# Designing a nanobody against mRNA-decapping enzyme subunit 1

The target is mRNA-decapping enzyme subunit 1 from Schizosaccharomyces pombe. The site spans strands and loops, mixing hydrophobic side chains with polar and charged ones.

Target sequence: MEDENILRNAVNLQVLKFHYPEIESIIDIASHVAVYQFDVGSQKWLKTSIEGTFFLVKDQRARVGYVILNRNSPENLYLFINHPSNVHLVDRYLIHRTENQHVVGLWMFDPNDMSRIFNIVKESLLR

The binder is a 123-residue nanobody, starting from: DVQLVESGGGLVQPGGSLRLSCAASGFTFSTYVMGWFRQAPGKEREFIGAIGWSGDTIFYAVSEWGRFTISRDNSKNTLYLQMNSLRPEDTAVYYCAASRRFSLLNNEFYGYWGQGTLVTVSS

Predicted starting complex, target first:
Amino acid sequence: MEDENILRNAVNLQVLKFHYPEIESIIDIASHVAVYQFDVGSQKWLKTSIEGTFFLVKDQRARVGYVILNRNSPENLYLFINHPSNVHLVDRYLIHRTENQHVVGLWMFDPNDMSRIFNIVKESLLR
Amino acid sequence: DVQLVESGGGLVQPGGSLRLSCAASGFTFSTYVMGWFRQAPGKEREFIGAIGWSGDTIFYAVSEWGRFTISRDNSKNTLYLQMNSLRPEDTAVYYCAASRRFSLLNNEFYGYWGQGTLVTVSS
């Protein structure tokens, strides 16, 4: 299964390492994700300009995180997920509460990606 | 010779406003993500927000929405923080920081820091 995409995975990893040399491997990919911020004051999700391919990654220190290679500008998003309790599924969002007290909503255009990525994140952090 | 120098701090009454500036030199300012942080006495350093290269992508800490505005002027190599409706809880040393990594929210990637400017909110 993963072996049939070894070349594509290697190319993706080279692109990621160009930006973030400390990334060691790709755990999973979601082809299209839009990023939202939750505004507590208005109780609304506000869309950001960050939208693109989502890469679940592991770095050289075995930390789990994700990179979104932004299609709209050079400004990517690379965040660590430090604990399984920091991610949740709510409606159509994979929600990540960051160490900076931000709430990031990941809107995955393919809803199958949402549940798959959530489960893999939980598994990766429990090891 | 990278330098980030904050200015504009001072004493202000509750409900007042203050504009902080961060003058940058020694690097190509327009290619860096910039952030604002603060540290109140006895507390951990706290993220306020970050702004991308062009100024089009801005993230704020949830608690700061509506009161604080981050902007930048790449022609002047200057980052700004407009603070409105100030409260005594906003008393802190305010720091600007620069990240050469293309990531807005990852505190680990901020490699250059200013010395800070003190903001005191007191009646």
């Amino acid at each position: 299964m993963e072996d049939e995409n070894i070349l594509r995975n290697a190319v993706n990893l080279q692109v990621l390492k160009f930006h973030y040399p400390e990334i060691e491997s790709i755990i999973d990919i979601a082809s299209h994700v839009a990023v939202y911020q939750f505004d507590v004051g208005s109780q609304k999700w506000l869309k950001t300009s960050i939208e693109g391919t989502f890469f679940l990654v592991k770095d050289q220190r075995a930390r789990v995180g994700y990179v979104i290679l932004n299609r709209n500008s050079p400004e990517n998003l690379y965040l660590f997920i430090n604990h399984p309790s920091n991610v949740h599924l709510v409606d159509r969002y994979l929600i990540h509460r960051t160490e900076n007290q931000h709430v990031v909503g990941l809107w995955m255009f393919d809803p199958n990606d949402m549940s798959r990525i959530f489960n893999i994140v939980k598994e990766s952090l429990l090891r | 010779d990278v330098q980030l120098v904050e200015s504009g701090g001072g004493l202000v009454q509750p409900g007042g406003s203050l504009r902080l500036s961060c003058a940058a030199s020694g690097f190509t300012f327009s290619t860096y993500v910039m952030g604002w942080f603060r540290q109140a006495p006895g507390k951990e350093r706290e993220f306020i927000g970050a702004i991308g290269w062009s100024g089009d992508t801005i993230f704020y800490a949830v608690s700061e929405w509506g009161r604080f505005t981050i902007s930048r002027d790449n022609s002047k190599n200057t980052l700004y923080l407009q603070m409105n409706s100030l409260r005594p809880e906003d008393t802190a040393v305010y720091y600007c920081a620069a990240s050469r990594r293309f990531s807005l929210l990852n505190n680990e990637f901020y490699g250059y820091w200013g010395q800070g400017t003190l903001v005191t909110v007191s009646s």

All structures and binding changes here come from computational modelling, not measurement. Residues are numbered sequentially along each chain, not by an antibody scheme. Each round makes replacements in the template, the best design so far, and is judged against it.

## Round 1: L105D

After L105D in CDR3, is the binder predicted to bind more or less avidly?

Result: More avidly, it seems, and D105 joins the template.

The leucine lay against target L77, L79 and H102. Aspartate instead meets target T98 and N100, with a backbone hydrogen bond to N100, and these polar neighbours plausibly suit it. Nearby, binder F102 shifts its backbone pairing from target N76 to Y78.

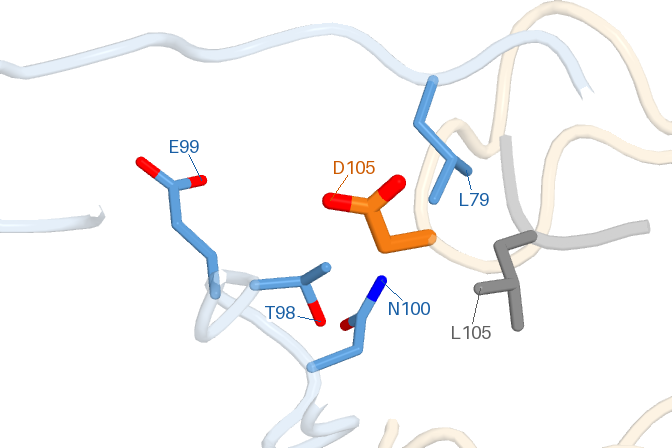
L105D near target L79, T98, E99 and N100, with the old binder laid onto the new pose, the old side chain gray, the new one orange and target residues blue. Dashes in these pictures mark polar contacts in a single prediction; the description keeps to bonds found in a majority of the models.

## Round 2: F102L

Assume F102L is introduced in CDR3. Is binding predicted to drop?

Result: No, it is predicted to stay level, and the template is unchanged.

The side chain trades contact with target E75 for L77, while the backbone still pairs with target Y78. One contact seems to offset the other.

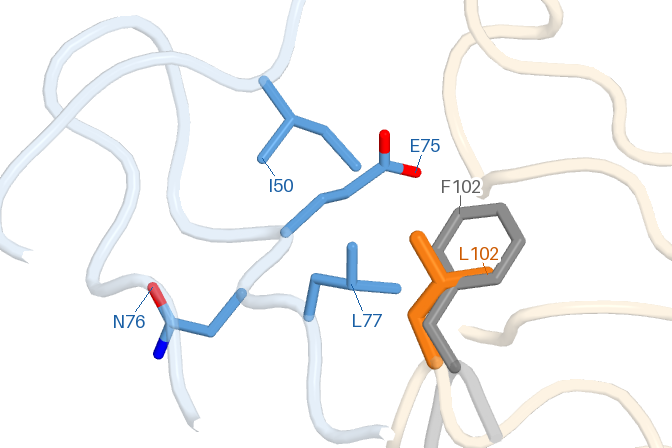
F102L among target I50, E75, N76 and L77.

## Round 3: G52S and N107R

Where does a variant with G52S in CDR2 and N107R in CDR3 stand in predicted binding?

Result: Ahead of the template, so both replacements are carried forward.

Glycine only grazed target E75, whereas serine rests against it and forms a hydrogen bond. Binder W53 and S54 also gain hydrogen bonds to that glutamate, while T57 loses one. Neither residue at binder position 107 has a lasting target contact, but this round cannot apportion the credit.

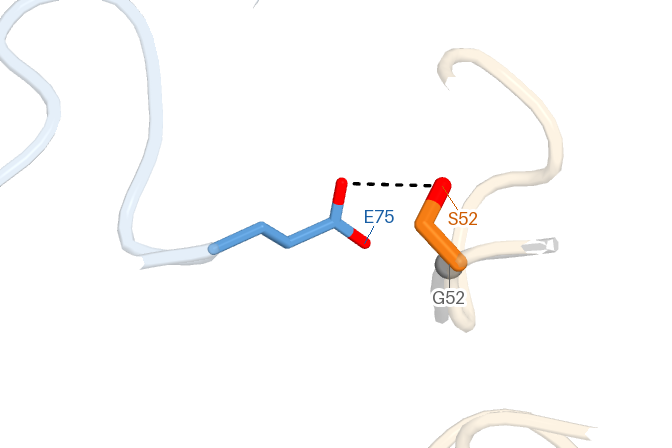
G52S beside target E75.

## Round 4: W53R and F102L

Which tag fits the predicted binding of W53R in CDR2 together with F102L: better, worse or tie?

Result: Tie, and neither is kept.

Tryptophan covered target P74 and E75. Arginine gives up the proline and forms a salt bridge with E75, while binder S52 and S54 lose their hydrogen bonds to it. Binder L102 touches target E75 and L77 where phenylalanine touched I50. Gains and losses appear to cancel.

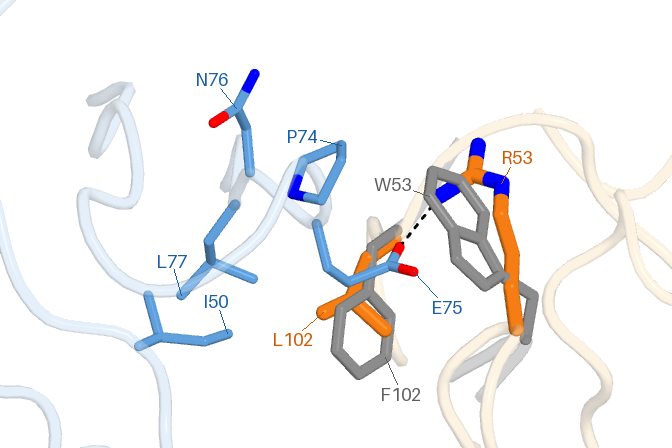
W53R and F102L with target I50, P74, E75, N76 and L77.

## Round 5: W53R and R107N

What is the binding verdict on W53R with R107N?

Result: Unfavorable, with far weaker predicted binding. The template stands.

Binder R53 again gains the salt bridge to target E75 as neighbouring hydrogen bonds disappear. The restored N107 only brushes target N100, and the arginine it replaces had no steady partner. These contacts do not explain so large a fall.

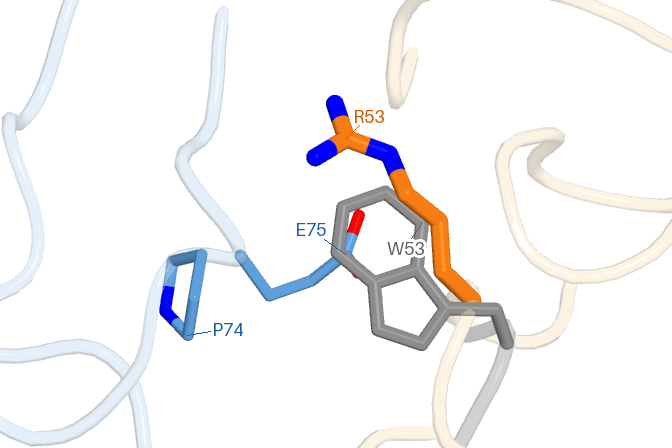
W53R beside target P74 and E75.

## Round 6: W53R

After W53R alone, is the binder predicted to bind more or less avidly?

Result: Apparently neither; binding looks unchanged, and the template keeps W53.

The salt bridge to target E75 seems to balance the lost hydrogen bonds and the lost contact with target P74. Comparison with round 5 points to R107N as the costly replacement there. Binder R107 may act through longer-range electrostatics or loop shape, though the contacts do not settle this.

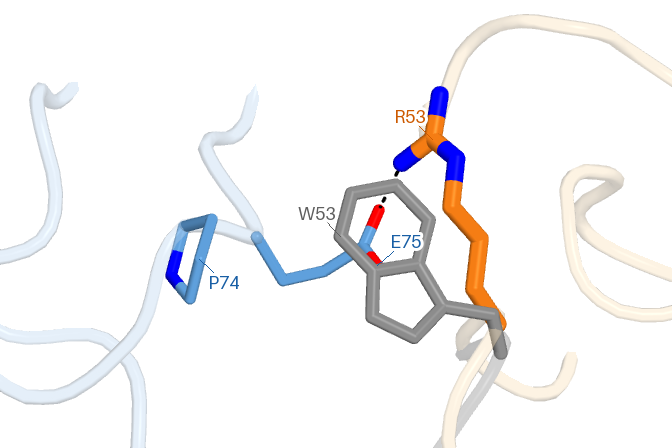
W53R with target P74 and E75.

## Round 7: D105K

Assume D105K is introduced. Is binding predicted to drop?

Result: Yes, it is predicted to drop sharply, so D105 stays.

In the template, the aspartate nestles against target T98 and N100 and hydrogen-bonds to both. With lysine, the binder cannot be placed reliably. A long, positive side chain probably cannot reproduce the bonds of a short hydrogen-bond acceptor.

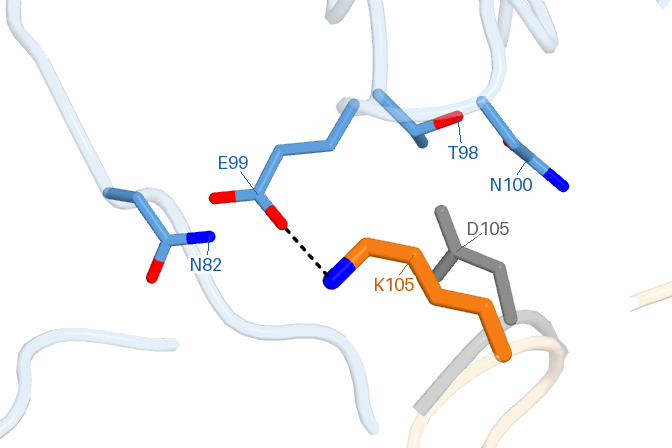
D105K near target N82, T98, E99 and N100.

## Round 8: W53N and S103D

Where does W53N combined with S103D in CDR3 stand in predicted binding?

Result: Far behind the template, and both are discarded.

Binder W53 lay against target P74 and E75, and binder S103 hydrogen-bonded to the backbone of target Y78. The variant has no dependable bound arrangement. Asparagine offers less surface, and aspartate lacks serine's hydrogen-bond donor, so either could be responsible.

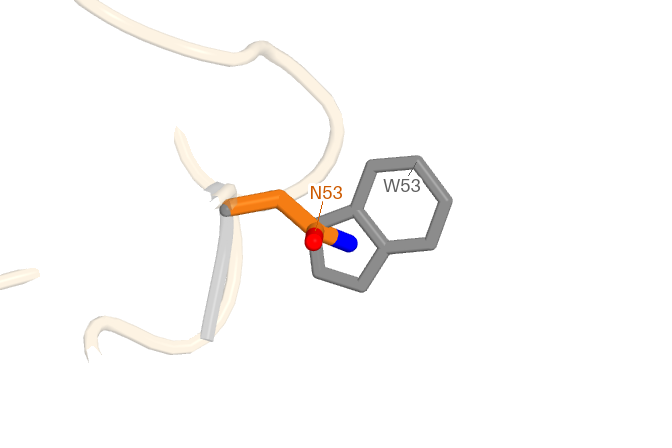
W53N, with the old binder laid onto the new pose and no target residue close enough to draw.

## Round 9: D105L

Is the reversal D105L better, worse or a tie in predicted binding?

Result: Worse, by a wide margin. The template retains D105.

Leucine's side chain cannot make the hydrogen bonds to target T98 and N100, and the modelled placement becomes uncertain. Together with rounds 1 and 7, this suggests that the target loop prefers a short, acidic partner to a hydrophobic or positive one.

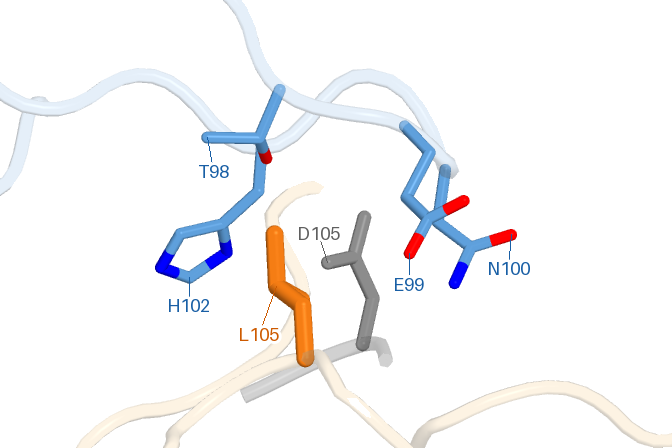
D105L near target T98, E99, N100 and H102.

## Round 10: S52G and W53R

What is the binding verdict on S52G with W53R?

Result: Favorable, with stronger predicted binding. Both enter the template.

Binder R53 forms its salt bridge with target E75, while G52 gives up serine's hydrogen bond and scarcely reaches that residue. Since W53R alone ties, glycine is the better neighbour for arginine. Serine loses its bond whenever R53 is present, so removing it may free space at little cost.

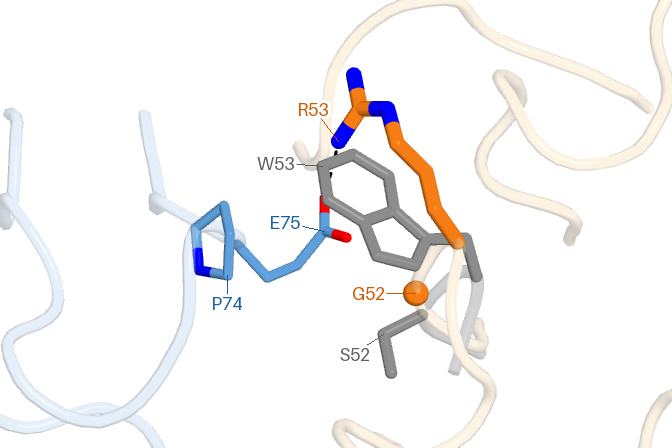
S52G and W53R beside target P74 and E75.

## Round 11: S103Y and F109V

After S103Y and F109V in CDR3, is the binder predicted to bind more or less avidly?

Result: Far less avidly, it seems, and neither is adopted.

Binder S103 bonded to the backbone of target Y78, and binder F109 leaned on target F80. No trustworthy complex emerges for the variant. Tyrosine may crowd the strand, or valine may fall short of the aromatic partner; the effects are not separated.

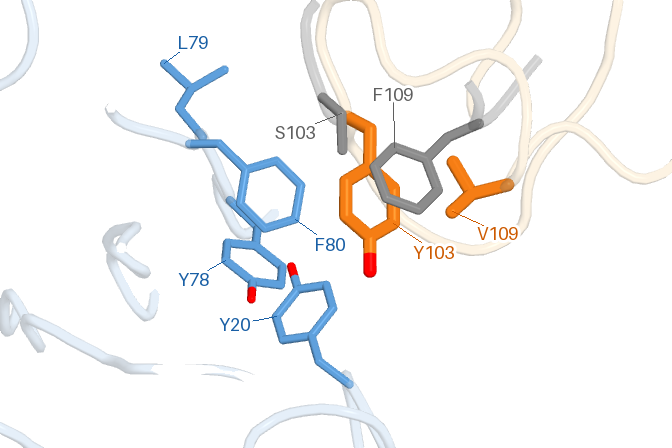
S103Y and F109V with target Y20, Y78, L79 and F80.

## Round 12: V33M and F102V

Assume V33M in CDR1 and F102V are introduced. Is binding predicted to drop?

Result: Yes, a steep drop is predicted, and the template stands.

Binder V33 only skimmed target E75, while binder F102 contacted target I50 and E75 and paired with the Y78 backbone. The new contacts are too uncertain to read. Methionine might be too long, or branched valine might disturb the backbone pairing.

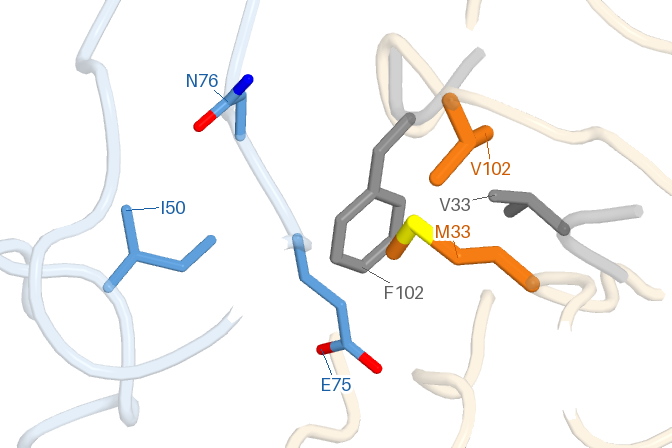
V33M and F102V near target I50, E75 and N76.

## Round 13: F59Q

Where does F59Q in CDR2 stand in predicted binding?

Result: Far behind the template, which keeps F59.

The ring sat on a largely hydrophobic patch formed by target V35, Q37, T48, I50 and H102. With glutamine, the model finds no convincing placement. A flexible, polar side chain is probably a poor substitute for that broad nonpolar surface.

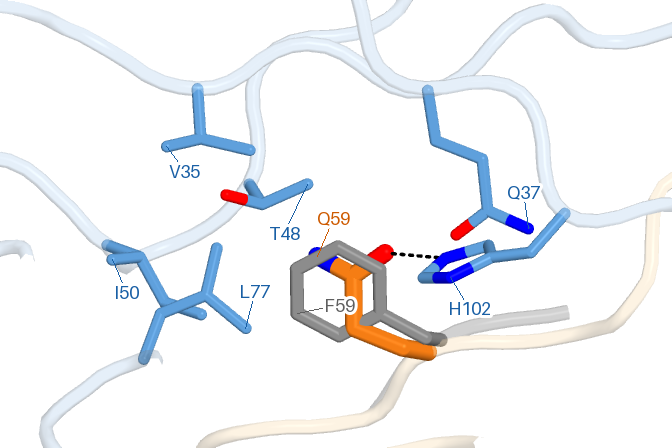
F59Q among target V35, Q37, T48, I50, L77 and H102.

## Round 14: F102L

On the present template, is F102L better, worse or a tie in predicted binding?

Result: Better, and L102 is carried forward.

Leucine exchanges target I50 for L77, keeping the E75 contact and the backbone bond to Y78. It makes similar contacts in rounds 2 and 4, which tie, so contacts alone do not explain the gain. This variant differs from that of round 4 only by glycine at binder position 52, suggesting that the benefit depends on CDR2.

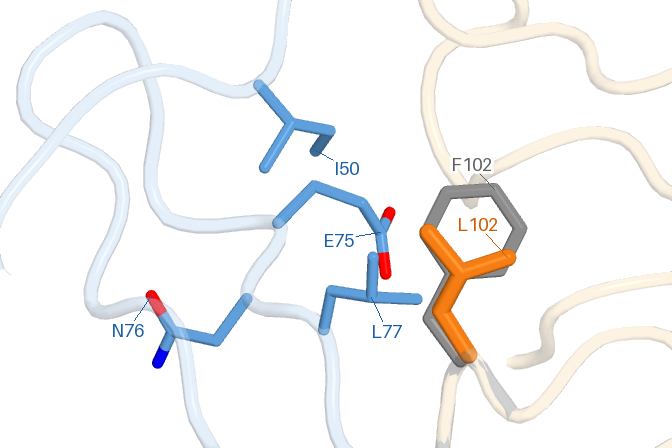
F102L with target I50, E75, N76 and L77.

## Round 15: E108D

What is the binding verdict on E108D in CDR3?

Result: Unfavorable, with much weaker predicted binding, so E108 remains.

Glutamate formed salt bridges with target R61 and R63. Aspartate keeps the charge but is one carbon shorter, and makes only glancing contact with R63. Reach appears to matter as well as charge.

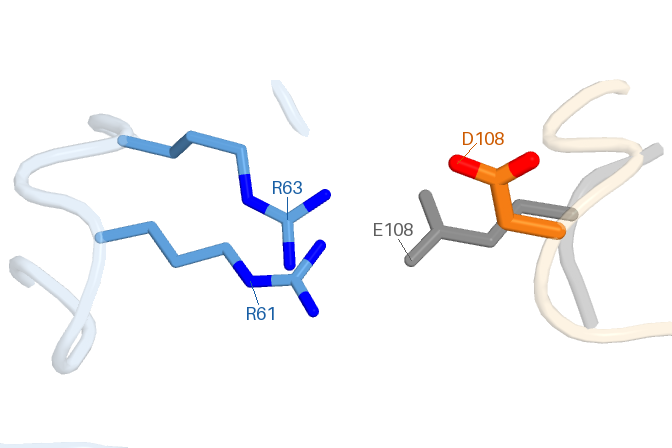
E108D beside target R61 and R63.

## Round 16: T57N and L102Y

After T57N in CDR2 and L102Y, is the binder predicted to bind more or less avidly?

Result: Much less avidly, it seems, and neither is kept.

Binder N57 retains threonine's contacts with target S49 and I50, adding a bond to the S49 backbone. Binder Y102 touches target I50 instead of L77. Binder D56 also comes close to target E75, a possible repulsion. Neither replacement can be blamed individually.

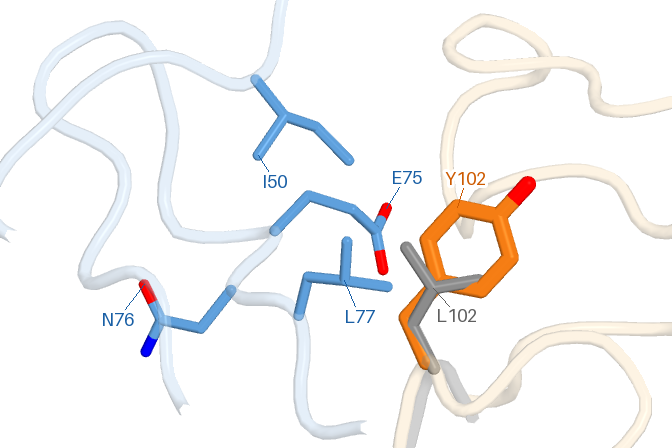
L102Y among target I50, E75, N76 and L77.

## What does this target want from a binder?

The best design is that of round 14. It carries W53R, F102L, L105D and N107R, and is predicted to bind far better than the start, with a confidently modelled interface.

Final sequence: DVQLVESGGGLVQPGGSLRLSCAASGFTFSTYVMGWFRQAPGKEREFIGAIGRSGDTIFYAVSEWGRFTISRDNSKNTLYLQMNSLRPEDTAVYYCAASRRLSLDNREFYGYWGQGTLVTVSS

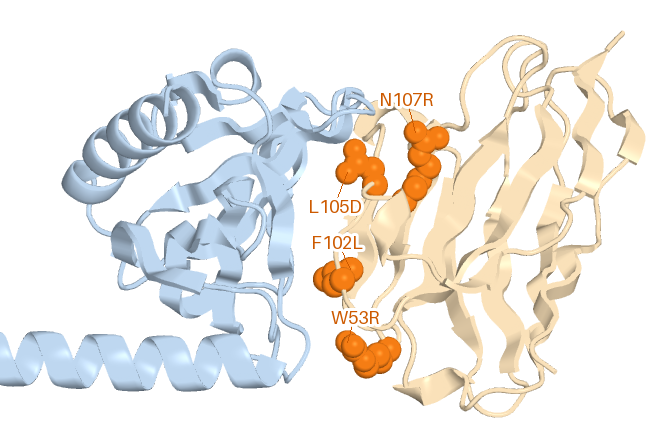
The final complex, with the target pale blue, the binder pale orange and side chains that differ from the start as orange spheres.

In CDR2, the predictions favor aromatic F59 on the patch around target V35 and I50, and R53 against target E75, provided binder position 52 is glycine.

In CDR3, they favor leucine at 102 in that setting, touching target L77 and pairing with the Y78 backbone. They also favor a short, acidic D105 beside target T98 and N100, and a glutamate at 108 long enough to reach target R61 and R63. Binder R107 is worth keeping despite having no steady contact.

The predictions argue against leucine or lysine at binder position 105, glutamine at 59 and aspartate at 108. Replacing binder S103 or F109, or putting valine or tyrosine at 102, also looks risky, although that evidence comes only from paired replacements.